# Nanobody variants against the Clp protease adapter ClpS

One aspartate on a helix of bacterial ClpS, the ATP-dependent Clp protease adapter protein, was hydrogen-bonded to three consecutive residues of the starting nanobody's CDR2. CDR1 met two glutamines along the same helix, and CDR3 rested on a partly hydrophobic patch nearby.

Target sequence: MTQTRQTRVPFTAGISAGPQTTYRPLETEEASEQAVSDEPPMYRVLLLNDDFTPMDFVVQILMQLFGMTFDQANAVMLEVHHYGRGVCGEFTREIAETRVSQVNQIAREHEYPLMCVMERAD

Starting nanobody: EVQLVESGGGLVQPGGSLRLSCAASGFIFSGFFMSWVRQAPGKGLEWIGRILGFGSTEYNPSLQSLVTISRDNSKNTLYLQMNSLRAEDTATYYCARENLISLAMDYWGQGTTVTVSS

The two are predicted to dock like this:
């Protein structure tokens, strides 16, 4: 677990202005695989390793956006660190695209190079 | 219900130091980024910095040499250490919880007032 002191102005420097995204389309209606006999194709959402994104940030992304416990998020973070990529979950296409977009937007707002991508799971 | 309660404000002489606390309840504290924000009399809000759930910090560059943010997740408490205080640091200091999804601060404390005066 990494603790850092940064000197950068975060993207939300001062809360006075800037783009407000009062909400994002959300994890609200994430697809459930349980109900439908016609199964849509599933997509794997992945985080890619880099040398600059704090491990703490990765853990928090996994906990808040993907609903992981700390132990689950820490395990995925270690996979990213050790193997270059880690699986965040599997979703239908629309939900996977939303999650990828959310992670990448949040990372850019904190000026971290973290990349989130998706690939077809089969 | 989410609650944030700041404490530790008061009168301090220029050059002095002060540590503010923010007691959090009603949510899983370690799962959220937390910010400190201040407002000097008659001025707008000024963001001080944030701390991620497990201790990484980001600071307003104009304040970074004066402040240190920390948290103790076992006590659900956020801290702001301020050093070398100046009259212009006189303000009401707020802690706020960040919502990573909405990208906004969704809950705020009532604030604690710091006055720097000789």

All structures and changes in binding described here were computed, not measured. Numbering is sequential along each chain rather than by an antibody scheme. Each variant was built on and compared with the best design so far, called the reference.

## F54G+L103G

The F54G+L103G variant was predicted to bind about as tightly as the reference. Binder F54 had covered target D56, V59, Q60, M63 and F70, while binder L103 had leaned on target Q105, I106 and E109. With no reliable pose for the variant, the contacts did not explain why losing both side chains cost so little. Neither edit was kept.

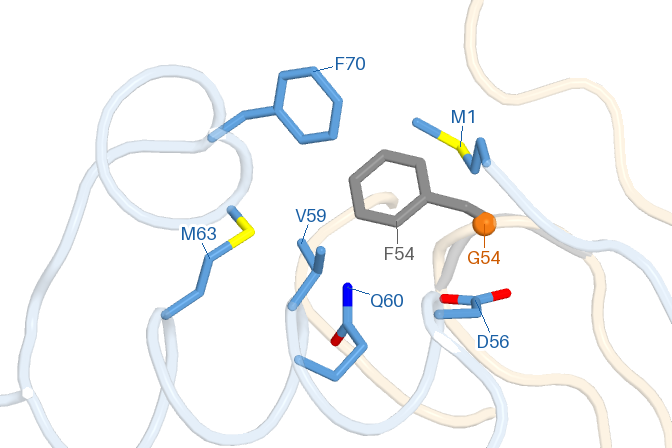
F54G on the earlier pose, with the old side chain gray, the new residue orange and target residues including D56, V59 and F70 blue. These views use one predicted model apiece and draw its polar contacts as dashes; the text follows the consensus of the predictions, so the two can differ.

## G55L+Y59K

G55L+Y59K was modelled as a weaker binder and set aside. In CDR2, the backbone of G55 had hydrogen-bonded to target D56, and Y59 had touched target Q6. The new pose was uncertain. Glycine allows backbone angles that leucine disfavors, so loop strain was plausible, though the lysine may have contributed.

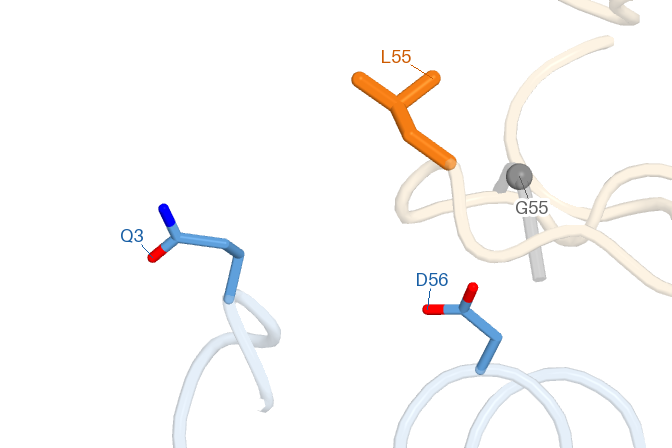
G55L beside target Q3 and D56.

## L52N+T57I

For L52N+T57I, the predicted call was reduced binding, and the reference stood. In CDR2, L52 had packed against target D56 and F57, whereas T57 only grazed target R5 and Q6. No dependable pose emerged, but placing a polar amide against the target's aromatic ring seemed the likelier cost.

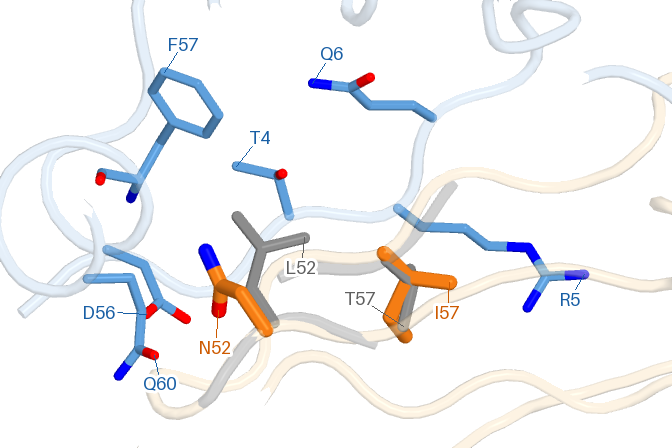
L52N+T57I on the earlier pose, near target R5, Q6, D56 and F57.

## L52Y+I101W

In silico, the affinity of L52Y+I101W declined relative to the reference. Tyrosine replaced the leucine lying against target D56 and F57, and tryptophan replaced a CDR3 residue that had brushed target L26, Q64 and Q102. Either ring might have crowded the interface, although the variant could not be placed with confidence. Both edits were dropped.

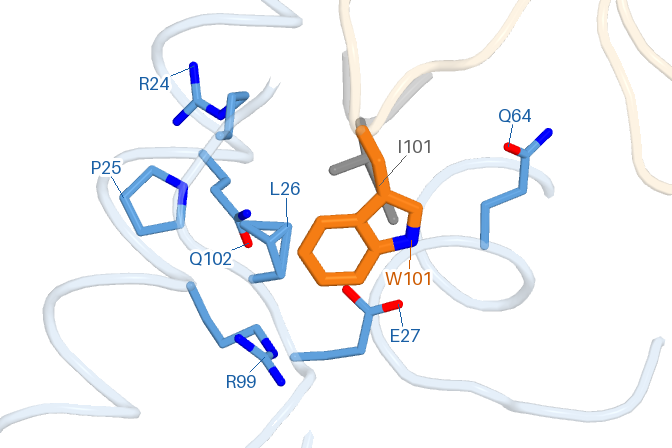
I101W on the earlier pose, near target L26, Q64 and Q102.

## R50F+G55S

In this model, R50F+G55S appeared to leave the nanobody worse at binding, and it was not retained. Binder R50 had rested against target H110, and binder G55 had bonded to target D56. The new contacts were unresolved. This second loss involving G55 suggested a need for glycine there, without separating that from the removal of arginine.

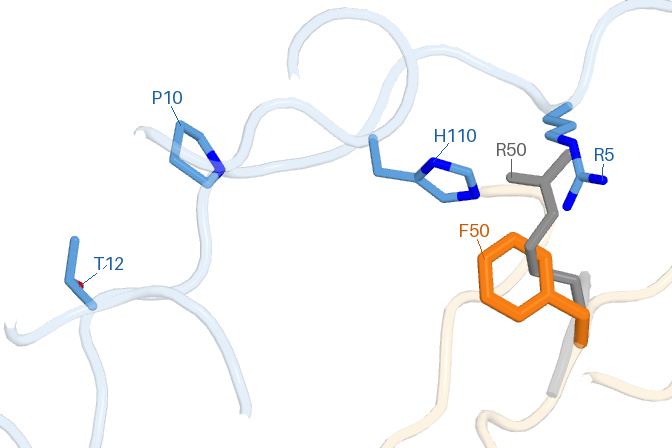
R50F with target R5, P10, T12 and H110.

## S30D+L100S

Predicted binding after S30D+L100S was weaker, so the reference stayed. The backbone of S30 in CDR1 had bonded to target Q60, and L100 in CDR3 had nestled among target Q64, L65 and I106. The pose was unsettled, but a small polar serine probably could not cover that patch as leucine had. The added negative charge may also have mattered.

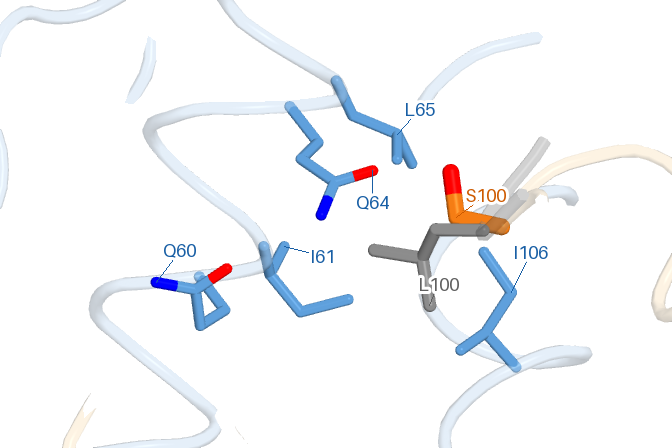
L100S on the earlier pose, facing target Q64, L65 and I106.

## G31F+F32Y

The G31F+F32Y variant was expected to bind less tightly than the reference and went no further. In CDR1, G31 had made a backbone hydrogen bond to target Q64, while F32 skimmed target Q60 and Q64. A ring in place of glycine may have disturbed that close approach, though there was no trustworthy pose to check.

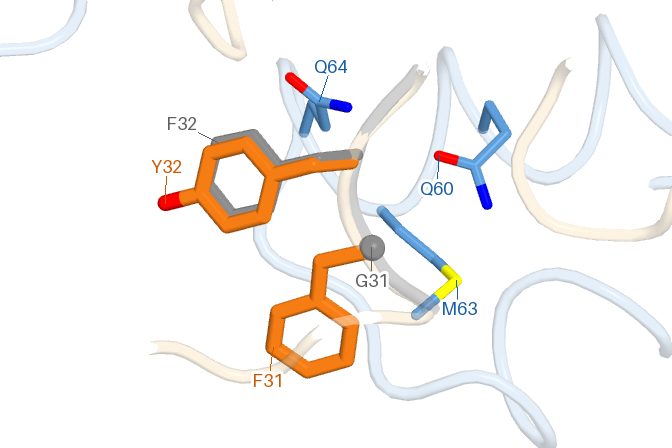
G31F+F32Y on the earlier pose, alongside target Q60, M63 and Q64.

## F54L+S102I

F54L+S102I was modelled as a roughly equal binder and was not adopted. In a shifted pose, binder L54 kept the backbone bond to target D56 and packed against D56, V59 and F70, but no longer Q60 or M63. Binder S102 had been just within reach of target Y23; as isoleucine, it gained packing and a backbone bond with target R8. The changes may have cancelled, or each mattered little.

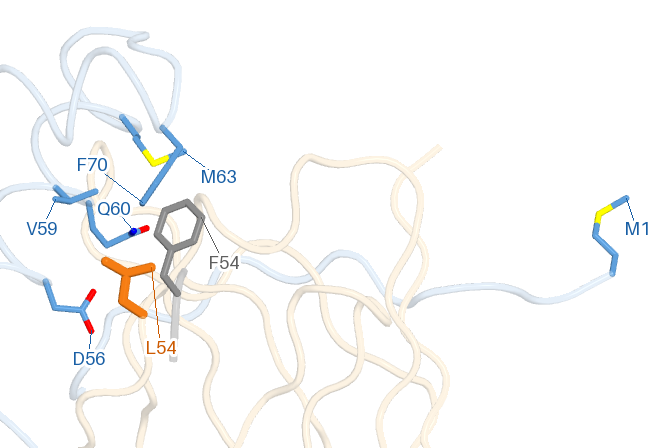
F54L among target D56, V59, Q60, M63 and F70.

## G53Y+S56K

The prediction for G53Y+S56K was reduced binding, and both edits were discarded. Binder S56 had held target D56 through both backbone and hydroxyl, while binder G53 lightly touched target D56 and Q60. The model gave no firm placement. Despite its complementary charge, lysine may have been too long to replace the hydroxyl, and tyrosine may have crowded the loop.

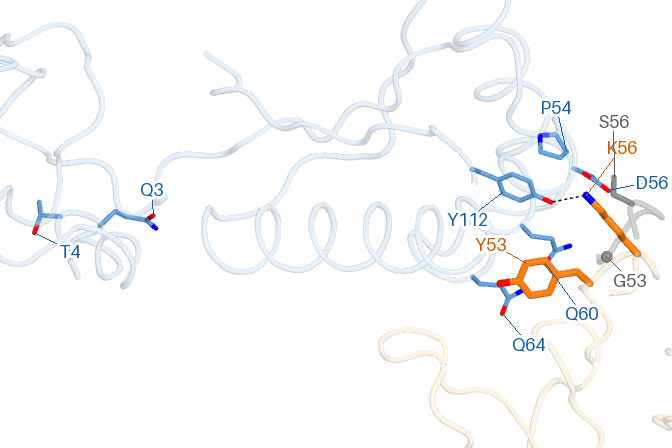
G53Y+S56K near target P54, D56 and Q60.

## L52N+I101W

The computed affinity of L52N+I101W fell below that of the reference, which stayed in place. The edits again replaced the leucine against target D56 and F57 and enlarged the residue near target L26, Q64 and Q102. The new geometry was unclear, and since each edit had already appeared in a losing pair, neither could be singled out.

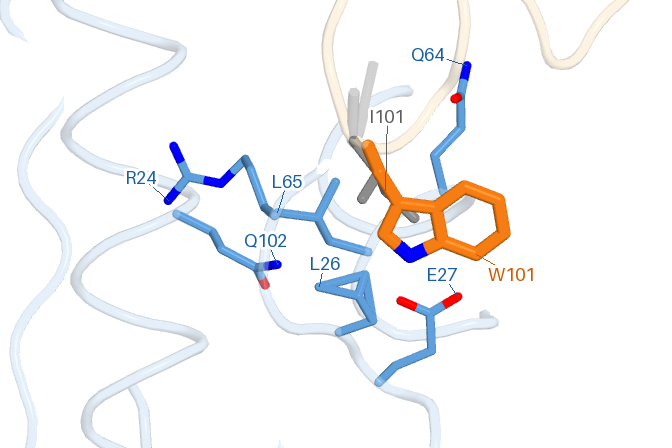
I101W on the earlier pose, with target L26, Q64, L65 and Q102.

## F33I+E58K

In this model, F33I+E58K appeared to make the nanobody far better at binding, and it became the reference. Binder E58 had hydrogen-bonded to target H110 and Y112; lysine instead bonded to the H110 backbone and formed a salt bridge with target E111. Binder F33 had packed against target F57, Q60 and H110, whereas isoleucine made only glancing contacts.

The pose shifted. Binder F32 settled on target Q64, binder E98 bonded to target H110, and binder R50 traded H110 packing for a bond to target Y112. Binder F54 left target Q60 and M63. Better charge pairing, the room freed by the ring, or both could have produced the gain.

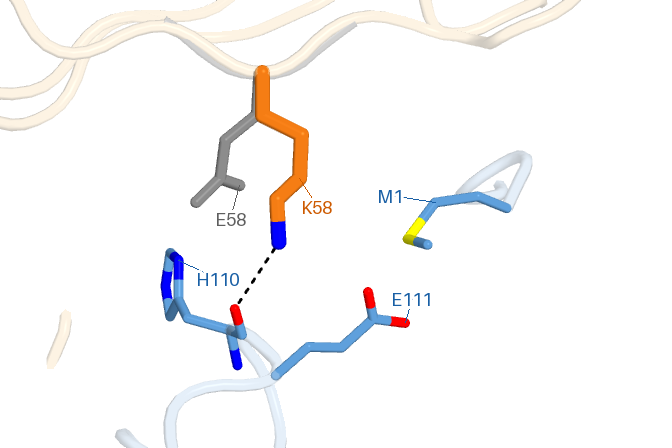
E58K near target H110 and E111, with the earlier binder laid onto the variant's pose.

## S30I+S102I

Predicted binding after S30I+S102I was stronger, and both edits were carried forward. Binder S30 by now only grazed target Q60; isoleucine made a backbone bond to it and packed against target F70, a suitable partner for a nonpolar side chain. Binder position 102 had no stable contact before or after.

As the pose moved, binder F32 gained a backbone bond to target Q60, and binder L52 and L100 reached target P54 and I61, respectively. Binder K58 lost its bond to target H110. The contacts pointed toward S30I, but no variant isolated it.

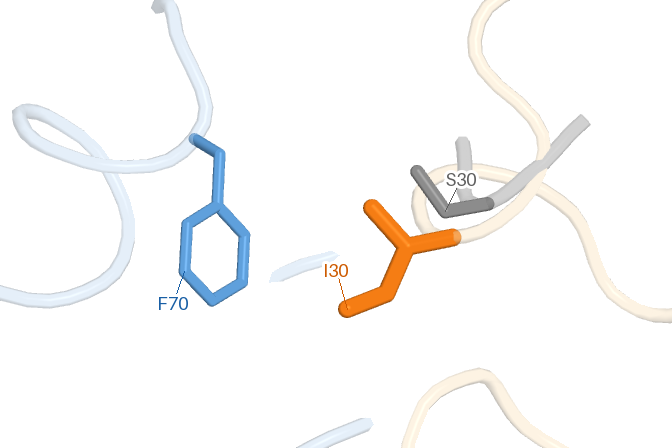
S30I beside target F70.

## I33T+S56T

The I33T+S56T variant was predicted to bind more tightly than the reference and replaced it. At binder position 33, loose contacts gave way to a hydrogen bond with target Q60. Binder T56 preserved both of serine's bonds to target D56 and added packing against target P54, presumably through its extra methyl group. Either edit could have helped.

The pose adjusted, bringing binder I28 onto target M63. Binder I30 and F32 lost their backbone bonds to target Q60, and binder R50 its bond to target Y112.

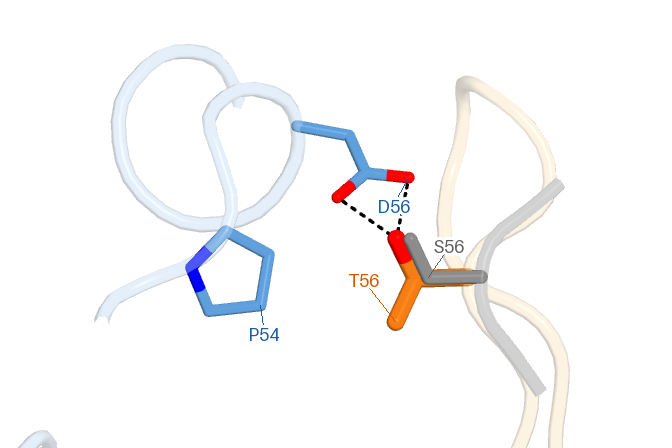
S56T near target P54 and D56, with the earlier binder laid onto the variant's pose.

## L52V+T56R

L52V+T56R was modelled as a far weaker binder and rejected. The shorter valine still touched target D56 but lost target F57. Arginine formed a salt bridge with D56, giving up threonine's hydrogen bonds and its packing on target P54. In the shifted pose, binder G53 and F54 lost their backbone bonds to the target, and F54 left target M55. One charge pair apparently could not compensate for a loosened CDR2.

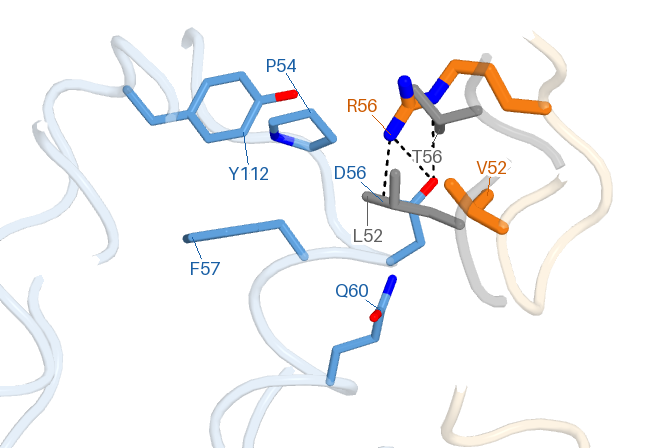
L52V+T56R with target P54, D56 and F57.

## R50I+L100Q

For R50I+L100Q, the predicted call was sharply reduced binding, leaving the reference unchanged. Binder R50 had no steady partner on the target, but binder L100 had packed among target F57, Q60, I61, Q64 and I106, with a backbone bond to Q64. No convincing pose was found. A polar amide in that hollow was the likelier cause, although R50 may have played an indirect role.

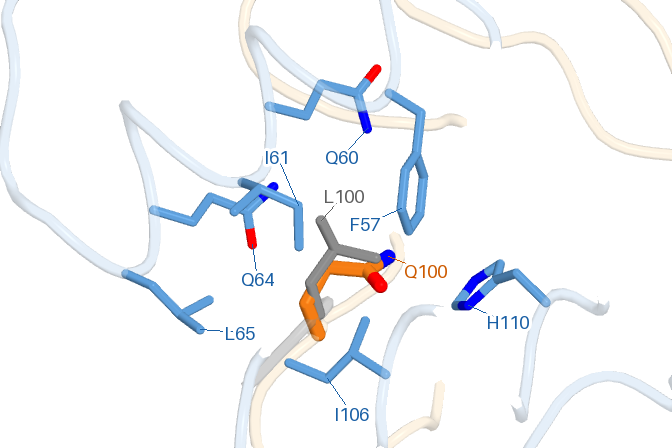
L100Q on the earlier pose, among target F57, Q60, I61, Q64 and I106.

## I30H+G53N

In silico, the affinity of I30H+G53N dropped far below that of the reference, and neither edit was kept. Histidine maintained the contact with target F70. Asparagine packed against target D56 and Q60 but lost glycine's backbone bond to Q60. Binder L52 gained target P54, while binder I28 lost target M63 and binder F54 lost target M55 and V59. A side chain at binder position 53 may have disrupted neighboring packing, though histidine could have shared the blame.

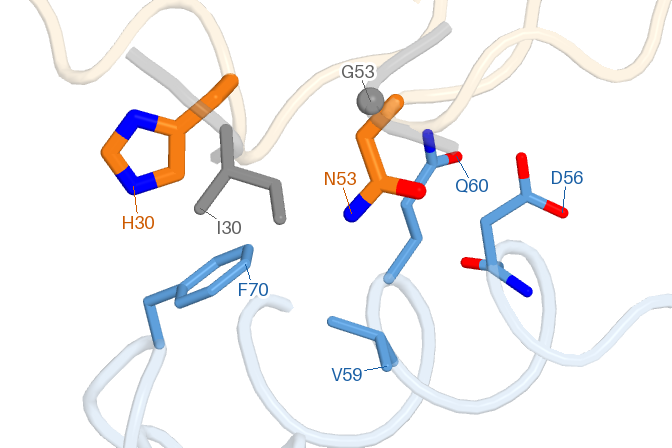
I30H+G53N with target D56, V59, Q60 and F70.

## S30I+F33T+S56T+E58K+S102I

The best design overall carried these five edits and was predicted to bind far better than the start, with a confidently modelled interface.

Final nanobody: EVQLVESGGGLVQPGGSLRLSCAASGFIFIGFTMSWVRQAPGKGLEWIGRILGFGTTKYNPSLQSLVTISRDNSKNTLYLQMNSLRAEDTATYYCARENLIILAMDYWGQGTTVTVSS

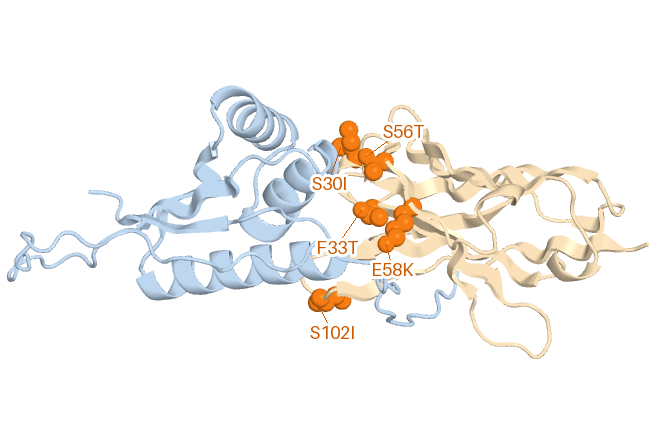
The whole final complex, with ClpS pale blue, the nanobody pale orange and side chains that differ from the start as orange spheres.

The predictions favored a CDR2 fitted closely around target D56, with backbone bonds from binder positions 54 to 56 and a small hydroxyl side chain, threonine in the best design, at 56. They also favored leucine at binder 52 against target F57, and leucine at binder 100 among target F57, I61 and I106. In CDR1, the preferred combination placed nonpolar I30 on target F70, G31 close to target Q64, and the small polar T33 by target Q60. Binder K58 accompanied a large gain, but neither it nor I102 was among the final contacts.

Because edits came in pairs, these preferences remained inferences. Binder F54 and L103 tolerated smaller residues in the pairs tried. The predictions disfavored replacing the binder's glycines at 31, 53 and 55, changing the leucine at 52, putting a polar side chain at 100, or reaching for target D56 with a long basic residue at binder 56.